Substitutions in a minibinder against a RelE/ParE family toxin

The starting design is a 91-residue helical minibinder that rests mainly its third helix against a type II toxin-antitoxin system RelE/ParE family toxin from Actinospica. All structures and outcomes here come from computation, not experiment.

Target sequence: MPRHKDKETDEEQRRTYWIDWKPAAIDAATLLYREDKLGAQLVLTAVYELGDNPRPGNSANLGRGGLRRLLLGYYRVLYKVSEKNATVTVIMVAKAPHPQ

Starting binder: NEEEEIKKIFDEFDKEADKEIKELLKEYKKLSKGKKSSAKEVKDYLFDQMKELSKEYVKKLEKFGSTYQLKLKLQLVRKIDDYVEKFKKEQ

This is the structural model for those sequences.
Amino acid sequence: MPRHKDKETDEEQRRTYWIDWKPAAIDAATLLYREDKLGAQLVLTAVYELGDNPRPGNSANLGRGGLRRLLLGYYRVLYKVSEKNATVTVIMVAKAPHPQ
Amino acid sequence: NEEEEIKKIFDEFDKEADKEIKELLKEYKKLSKGKKSSAKEVKDYLFDQMKELSKEYVKKLEKFGSTYQLKLKLQLVRKIDDYVEKFKKEQ
């Protein structure tokens, strides 16, 4: 009779991460909110969710150092994940010229 | 405590921003000589004129983290939008 390992796997903690914003990202998010409030709200919601899941399916690894890009239709969020500090740092927010 | 200090900063900002925007709009009416202005023109004027107050309060929030700095900036955007909407209706 096989032992149930699913409970141990299901109990593997997803870490909770702090959300930090680089000054340029604050300025970009603020400008987006001024000009495209609904788009900015979509971005802010998705960034908040990175605190519970920093590597969602709509995010791509951009190389070493935890650098990642979140793709949300026309919007892109460049961010970095620090496992050492349990922190997601938003580096830049942009509206792409074409949907991603 | 930290929560009370943050709330006080946001409450003071809200009060000071209301005061300053009202004065700025009175000045704007005089400068425009009563001519109609687009929402964009009034909004750009207010964002430009409110820059120093915003910077002051963003600095007060610096030790509490960047999320509060962003929150304050977005709160100013909403406040300016509301005043511009009211100003446009009165034109």

Binder Ser66 and Thr67 hydrogen-bond to the target strand spanning Ile19 to Trp21. Binder Leu70, Lys73, Leu74, Val77 and Arg78 follow the target helix bearing Ile26, Asp27, Thr30, Tyr33 and Arg34. From the binder's second helix, Asp44 and Phe47 also reach target Arg34. Each step modifies the baseline, the best design so far, and substitutions are always in the binder.

The first step puts threonine in place of Leu70, tyrosine in place of Lys73 and leucine in place of Val77, which between them touch target Trp21, Ile26, Asp27, Tyr33 and Arg34. Against the baseline, predicted binding is far inferior. The binder adopts a different pose, with Thr70 on target Tyr33, Ala40 and Gln41, Leu77 on target Trp21 and Ile26, and Tyr73 without a steady partner.

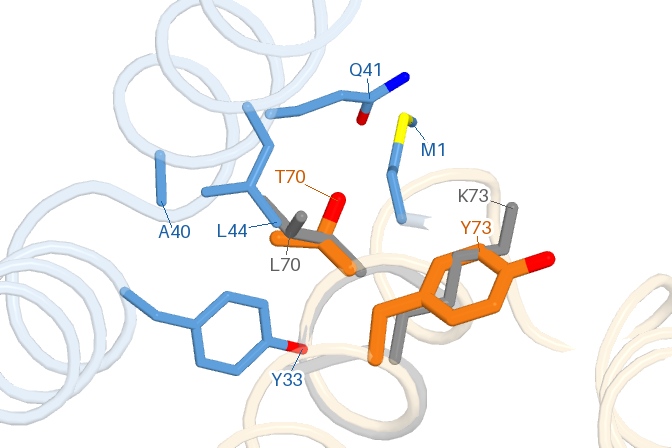
Thr70 and Tyr73 with target Tyr33, Ala40 and Gln41, the old binder overlaid on the new pose (old side chains gray, new orange, target blue). These views use one predicted model apiece and draw its polar contacts as dashes; only those that persist from model to model count as bonds in the text.

Next come alanine in place of Gln69, which grazes target Ile26, and arginine in place of Leu70, which sits on target Trp21 and Ile26. In silico, affinity declines steeply, and no reliable pose emerges. A charge probably suits that nonpolar patch poorly.

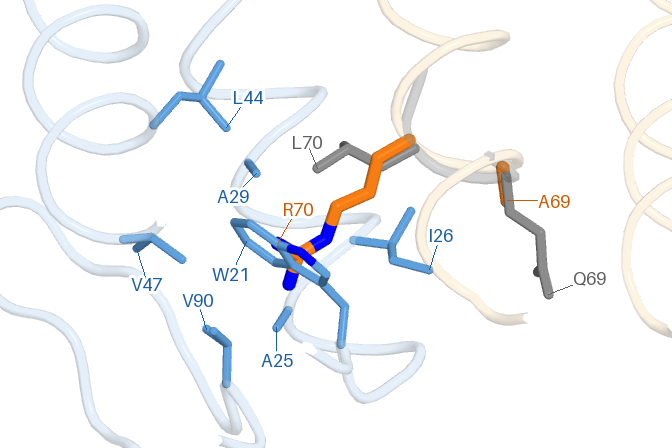
Arg70 and Ala69 overlaid on the earlier pose, near target Trp21 and Ile26.

Serine in place of Thr67, which hydrogen-bonds to target Ile19's backbone, is paired with valine in place of Leu70. The modelled variant seems a weaker binder. Both positions keep their partners, and binder Leu74 gains target Leu44. The shorter valine may fill the patch less completely.

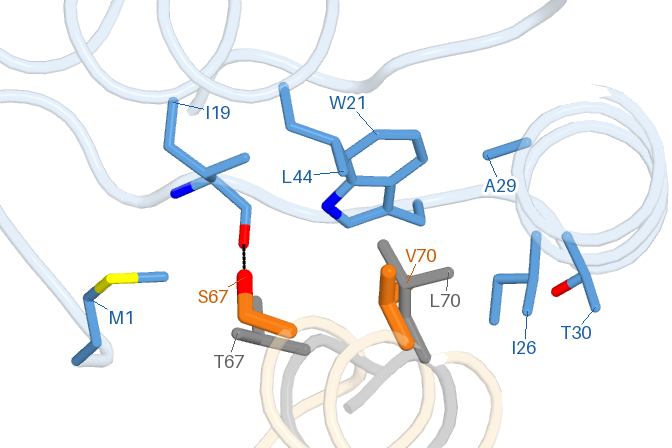
Val70 and Ser67 with target Ile19, Trp21 and Ile26.

The next step has asparagine in place of Asp44, which forms a salt bridge with target Arg34, plus valine in place of Leu74 and isoleucine in place of Val77, both on the target helix. The modelled complex is greatly destabilized. Ile77 keeps its partners, but Asn44 only brushes target Arg34 and Val74 loses target Thr30. Binder Leu70 and Lys73 also lose target Ile26 and Asp27, respectively, suggesting a general loosening.

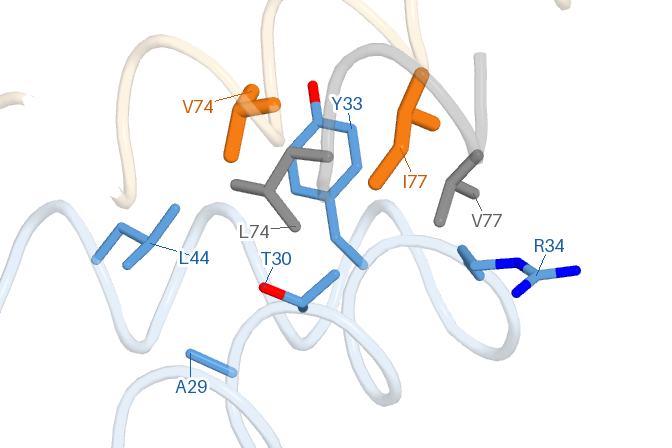
Ile77 and Val74 with target Thr30, Tyr33 and Arg34.

Tyrosine in place of Phe47, which lies against target Arg34, accompanies tryptophan in place of Leu70. Computed binding is far inferior to the baseline's, with no dependable pose. Tryptophan is hydrophobic, but may be too bulky here.

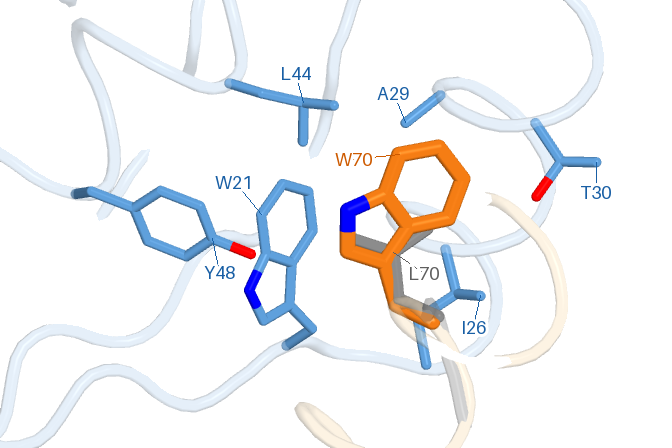
Trp70 with target Trp21, Ile26 and Ala29.

Then come glutamate in place of Asp44 and threonine in place of Val77, both touching target Arg34, with isoleucine in place of Arg78, which hydrogen-bonds to target Tyr33. Predicted affinity falls sharply. Thr77 and Ile78 still pack, but the hydrogen bond disappears and Glu44 finds no steady partner. The salt bridge may depend on side-chain length as well as charge.

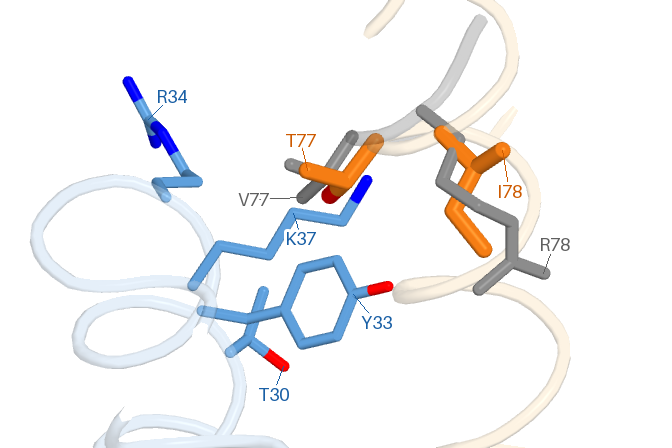
Thr77 and Ile78 with target Tyr33 and Arg34.

Glycine in place of Phe47 and serine in place of Val77, both neighbors of target Arg34, join lysine in place of Ser66, which hydrogen-bonds to target Asp20 and Trp21's backbone. In the model, this seems a much weaker binder, and it cannot be placed confidently. Lost packing and crowding at the strand are both plausible causes.

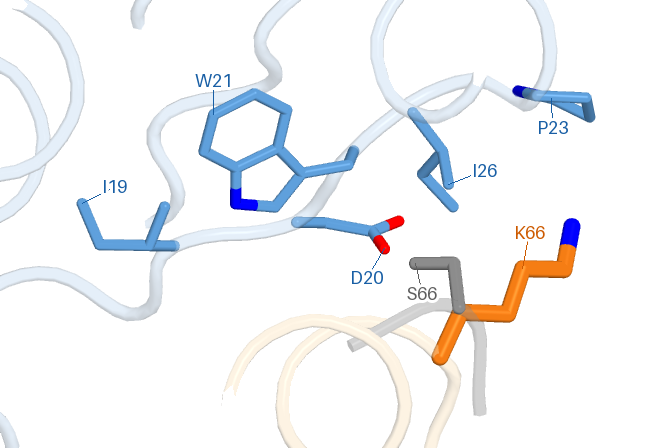
Lys66 with target Asp20 and Trp21.

Glutamine in place of Thr67, the partner of target Ile19's backbone, comes with aspartate in place of Gln75, which has no steady target contact. The modelled complex is stabilized, and this variant becomes the baseline. Neither new residue touches the target steadily, so the contacts do not explain the gain.

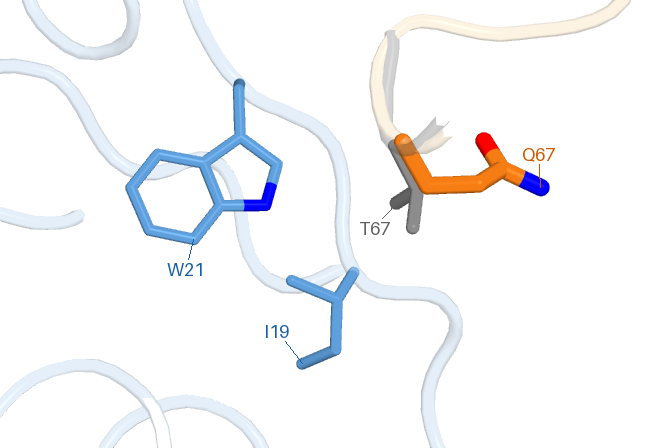
Gln67 with target Ile19 and Trp21.

The following step has glycine in place of Ser66 at the target strand, asparagine in place of Gln69, now resting on target Ile26, and tyrosine in place of Leu74, which covers target Thr30 and Tyr33. Predicted binding is far inferior, without a trustworthy pose. Glycine lacks serine's hydroxyl, and tyrosine may not fit leucine's space.

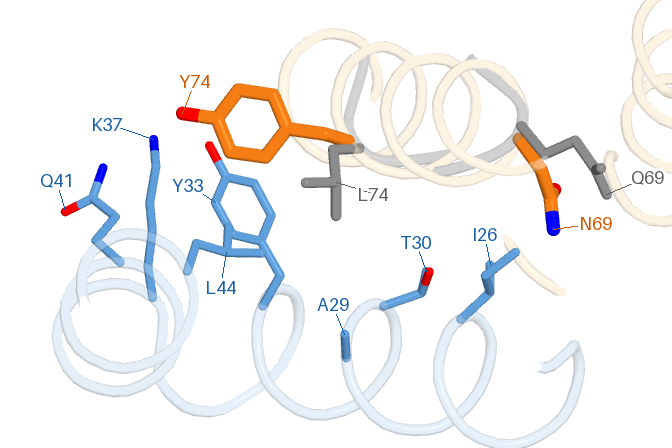
Tyr74 and Asn69 overlaid on the earlier pose, near target Ile26, Thr30 and Tyr33.

Threonine in place of Leu70 and phenylalanine in place of Leu74 are combined with arginine in place of Lys73, which touches target Asp27 and Thr30. In silico, affinity drops far below the baseline's, and the pose is uncertain. Replacing both leucines probably disrupts the central packing.

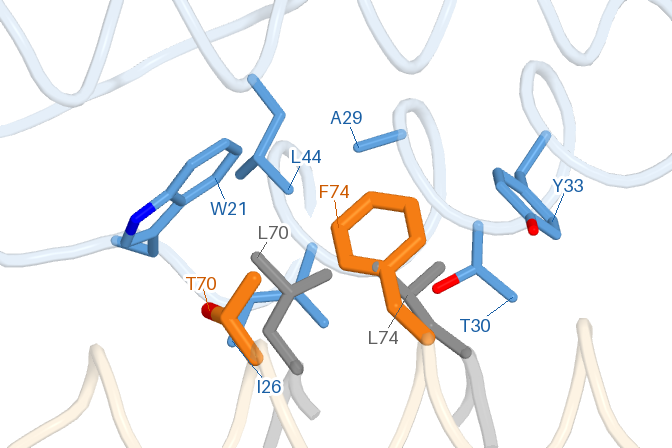
Phe74 and Thr70 with target Trp21, Ile26, Thr30 and Tyr33.

Next are histidine in place of Phe47, on target Arg34, glutamine in place of Tyr68, which has no steady target contact, and aspartate in place of Arg78, on target Tyr33. The modelled variant seems a stronger binder and becomes the baseline. His47 still packs on target Arg34, and Gln68 remains unengaged. Asp78 keeps the packing and hydrogen bond with target Tyr33, and both it and binder Asp81 now form salt bridges with target Lys37. Reversing the charge beside that lysine is a likely reason, though it is not tested alone.

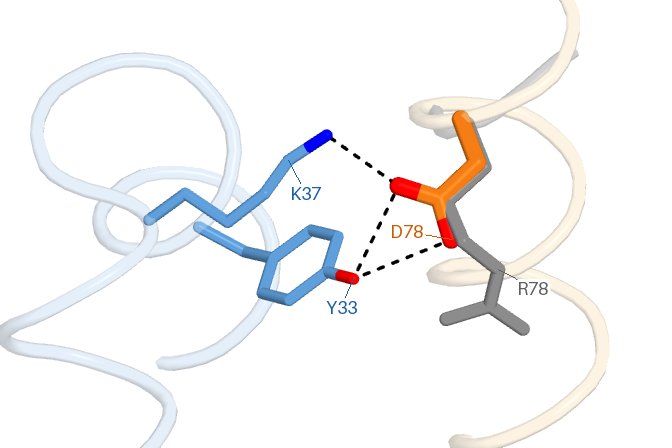
Asp78 with target Tyr33 and Lys37.

Arginine in place of Lys73, which pairs with target Asp27, accompanies arginine in place of Leu74, on target Thr30 and Tyr33. The modelled complex is strongly destabilized. Arg73 keeps the salt bridge and adds target Thr30, while Arg74 trades that threonine for target Leu44. Binder Asp44 loses target Arg34, and binder Lys51 comes close to that like charge. A shifted, electrostatically poorer fit may outweigh new packing by binder Gln69 and Leu70.

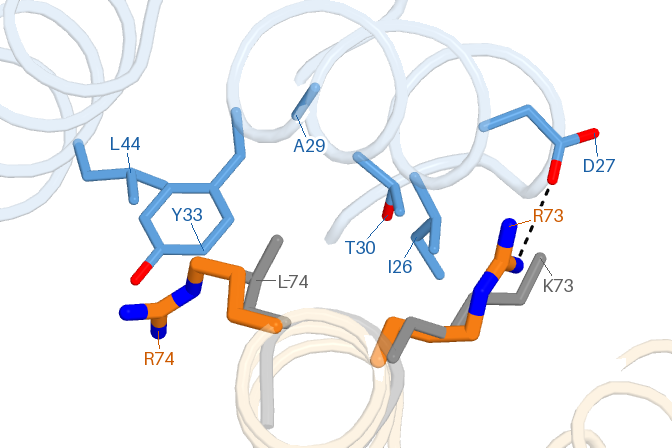
Arg74 and Arg73 with target Asp27, Thr30, Tyr33 and Leu44.

Histidine in place of Gln69, at the edge of target Ile26, is paired with glutamine in place of Leu70, on target Trp21 and Ile26. Computed binding is far inferior to the baseline's. His69 remains marginal and Gln70 loses target Trp21, suggesting that an amide cannot supply leucine's hydrophobic packing.

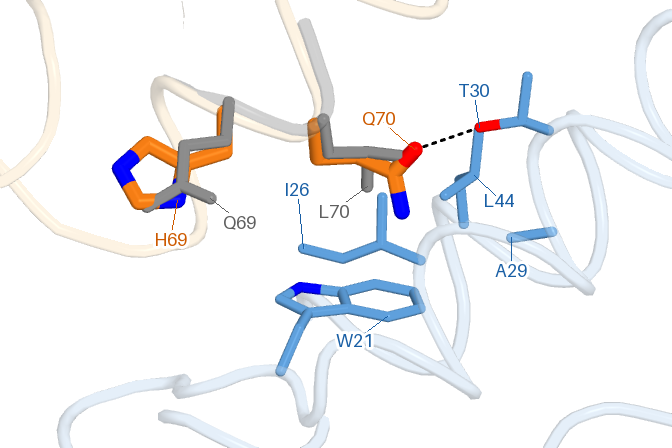
Gln70 and His69 with target Trp21 and Ile26.

Then come arginine in place of Leu74, on target Thr30 and Tyr33, and proline in place of Asp78, which engages target Tyr33 and Lys37. Predicted affinity declines steeply, and no convincing pose is found. Proline removes the charge and probably distorts the helix.

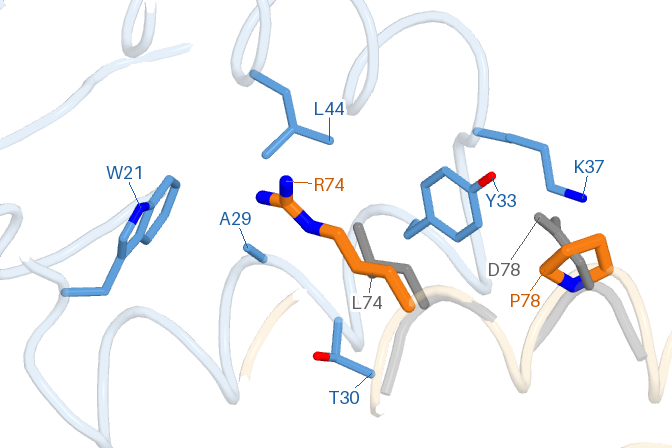
Arg74 and Pro78 overlaid on the earlier pose, near target Thr30, Tyr33 and Lys37.

Tryptophan in place of His47, on target Arg34, joins asparagine in place of Ser66 and methionine in place of Leu70, both touching target Trp21. In the model, the variant seems a weaker binder. Trp47 adds target Thr30, Met70 keeps leucine's partners, and Asn66 retains the hydrogen bonds but packs on target Ile26 instead of Trp21. With so much preserved, the cause is unclear.

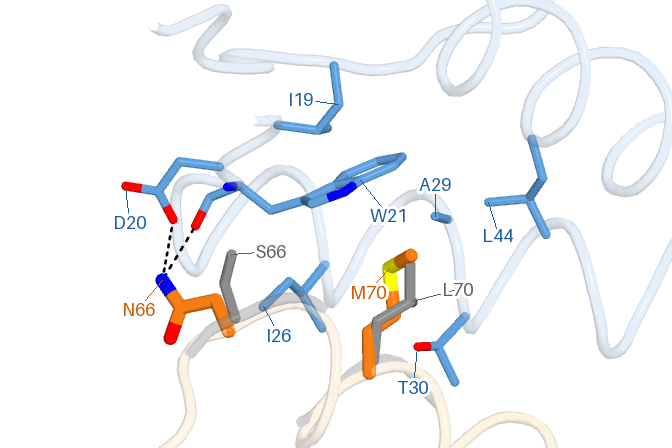
Met70 and Asn66 with target Asp20, Trp21 and Ile26.

Phenylalanine in place of His47 restores the original neighbor of target Arg34, alongside histidine in place of Leu70 and glutamine in place of Leu74, the leucines covering target Trp21, Ile26, Thr30 and Tyr33. The modelled complex is greatly destabilized and has no reliable pose. Earlier baselines tolerate Phe47, so the polar replacements for leucine are the likelier cause.

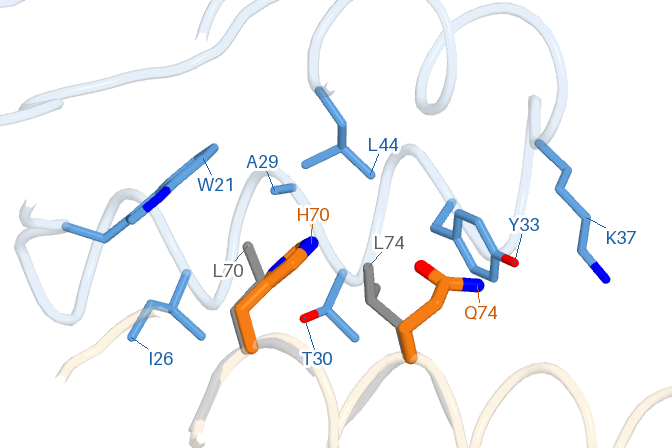
Gln74 and His70 overlaid on the earlier pose, near target Trp21, Ile26, Thr30 and Tyr33.

Arginine in place of Lys73, asparagine in place of Leu74 and glycine in place of Asp78 alter the binder's contacts along target Asp27, Thr30, Tyr33 and Lys37. Predicted binding is far inferior. Arg73 keeps its salt bridge and packs on target Ile26 and Thr30, but Asn74 holds only target Tyr33 and Gly78 hardly reaches the target. Binder Asp81 also loses target Lys37, so packing and charge pairing probably both suffer.

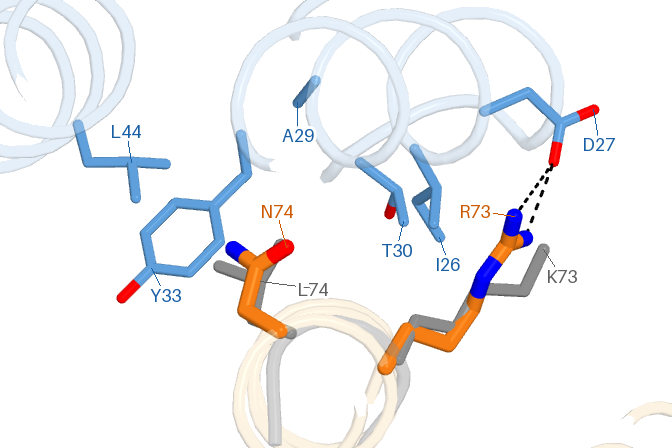
Asn74 and Arg73 with target Asp27, Thr30 and Tyr33.

The best design overall carries His47, Gln67, Gln68, Asp75 and Asp78, and is predicted to bind far better than the start. Its interface is modelled with confidence, with binder Gln67 now packing on target Ile19.

Final binder: NEEEEIKKIFDEFDKEADKEIKELLKEYKKLSKGKKSSAKEVKDYLHDQMKELSKEYVKKLEKFGSQQQLKLKLDLVDKIDDYVEKFKKEQ

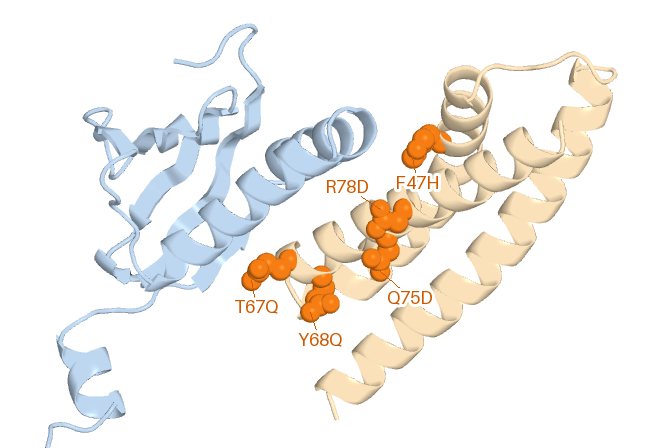
The final complex, target pale blue and binder pale orange, with side chains that differ from the start as orange spheres.

The predictions favor a binder helix with medium-sized aliphatic side chains at its center: Leu70 on target Trp21 and Ile26, Leu74 on target Thr30 and Tyr33, and Val77 on target Tyr33 and Arg34. Around these they favor a small hydrogen-bonding Ser66 at the target strand, a ring such as His47 against target Arg34, and complementary charges: binder Asp44 for target Arg34, binder Lys73 for target Asp27, and binder Asp78 and Asp81 for target Lys37.

They disfavor polar, charged or aromatic replacements for either leucine, and glycine or proline at the binder's contact positions. Even variants with valine or methionine at binder position 70 fall short, though by less. Because every step combines substitutions, these preferences are inferred from patterns across variants.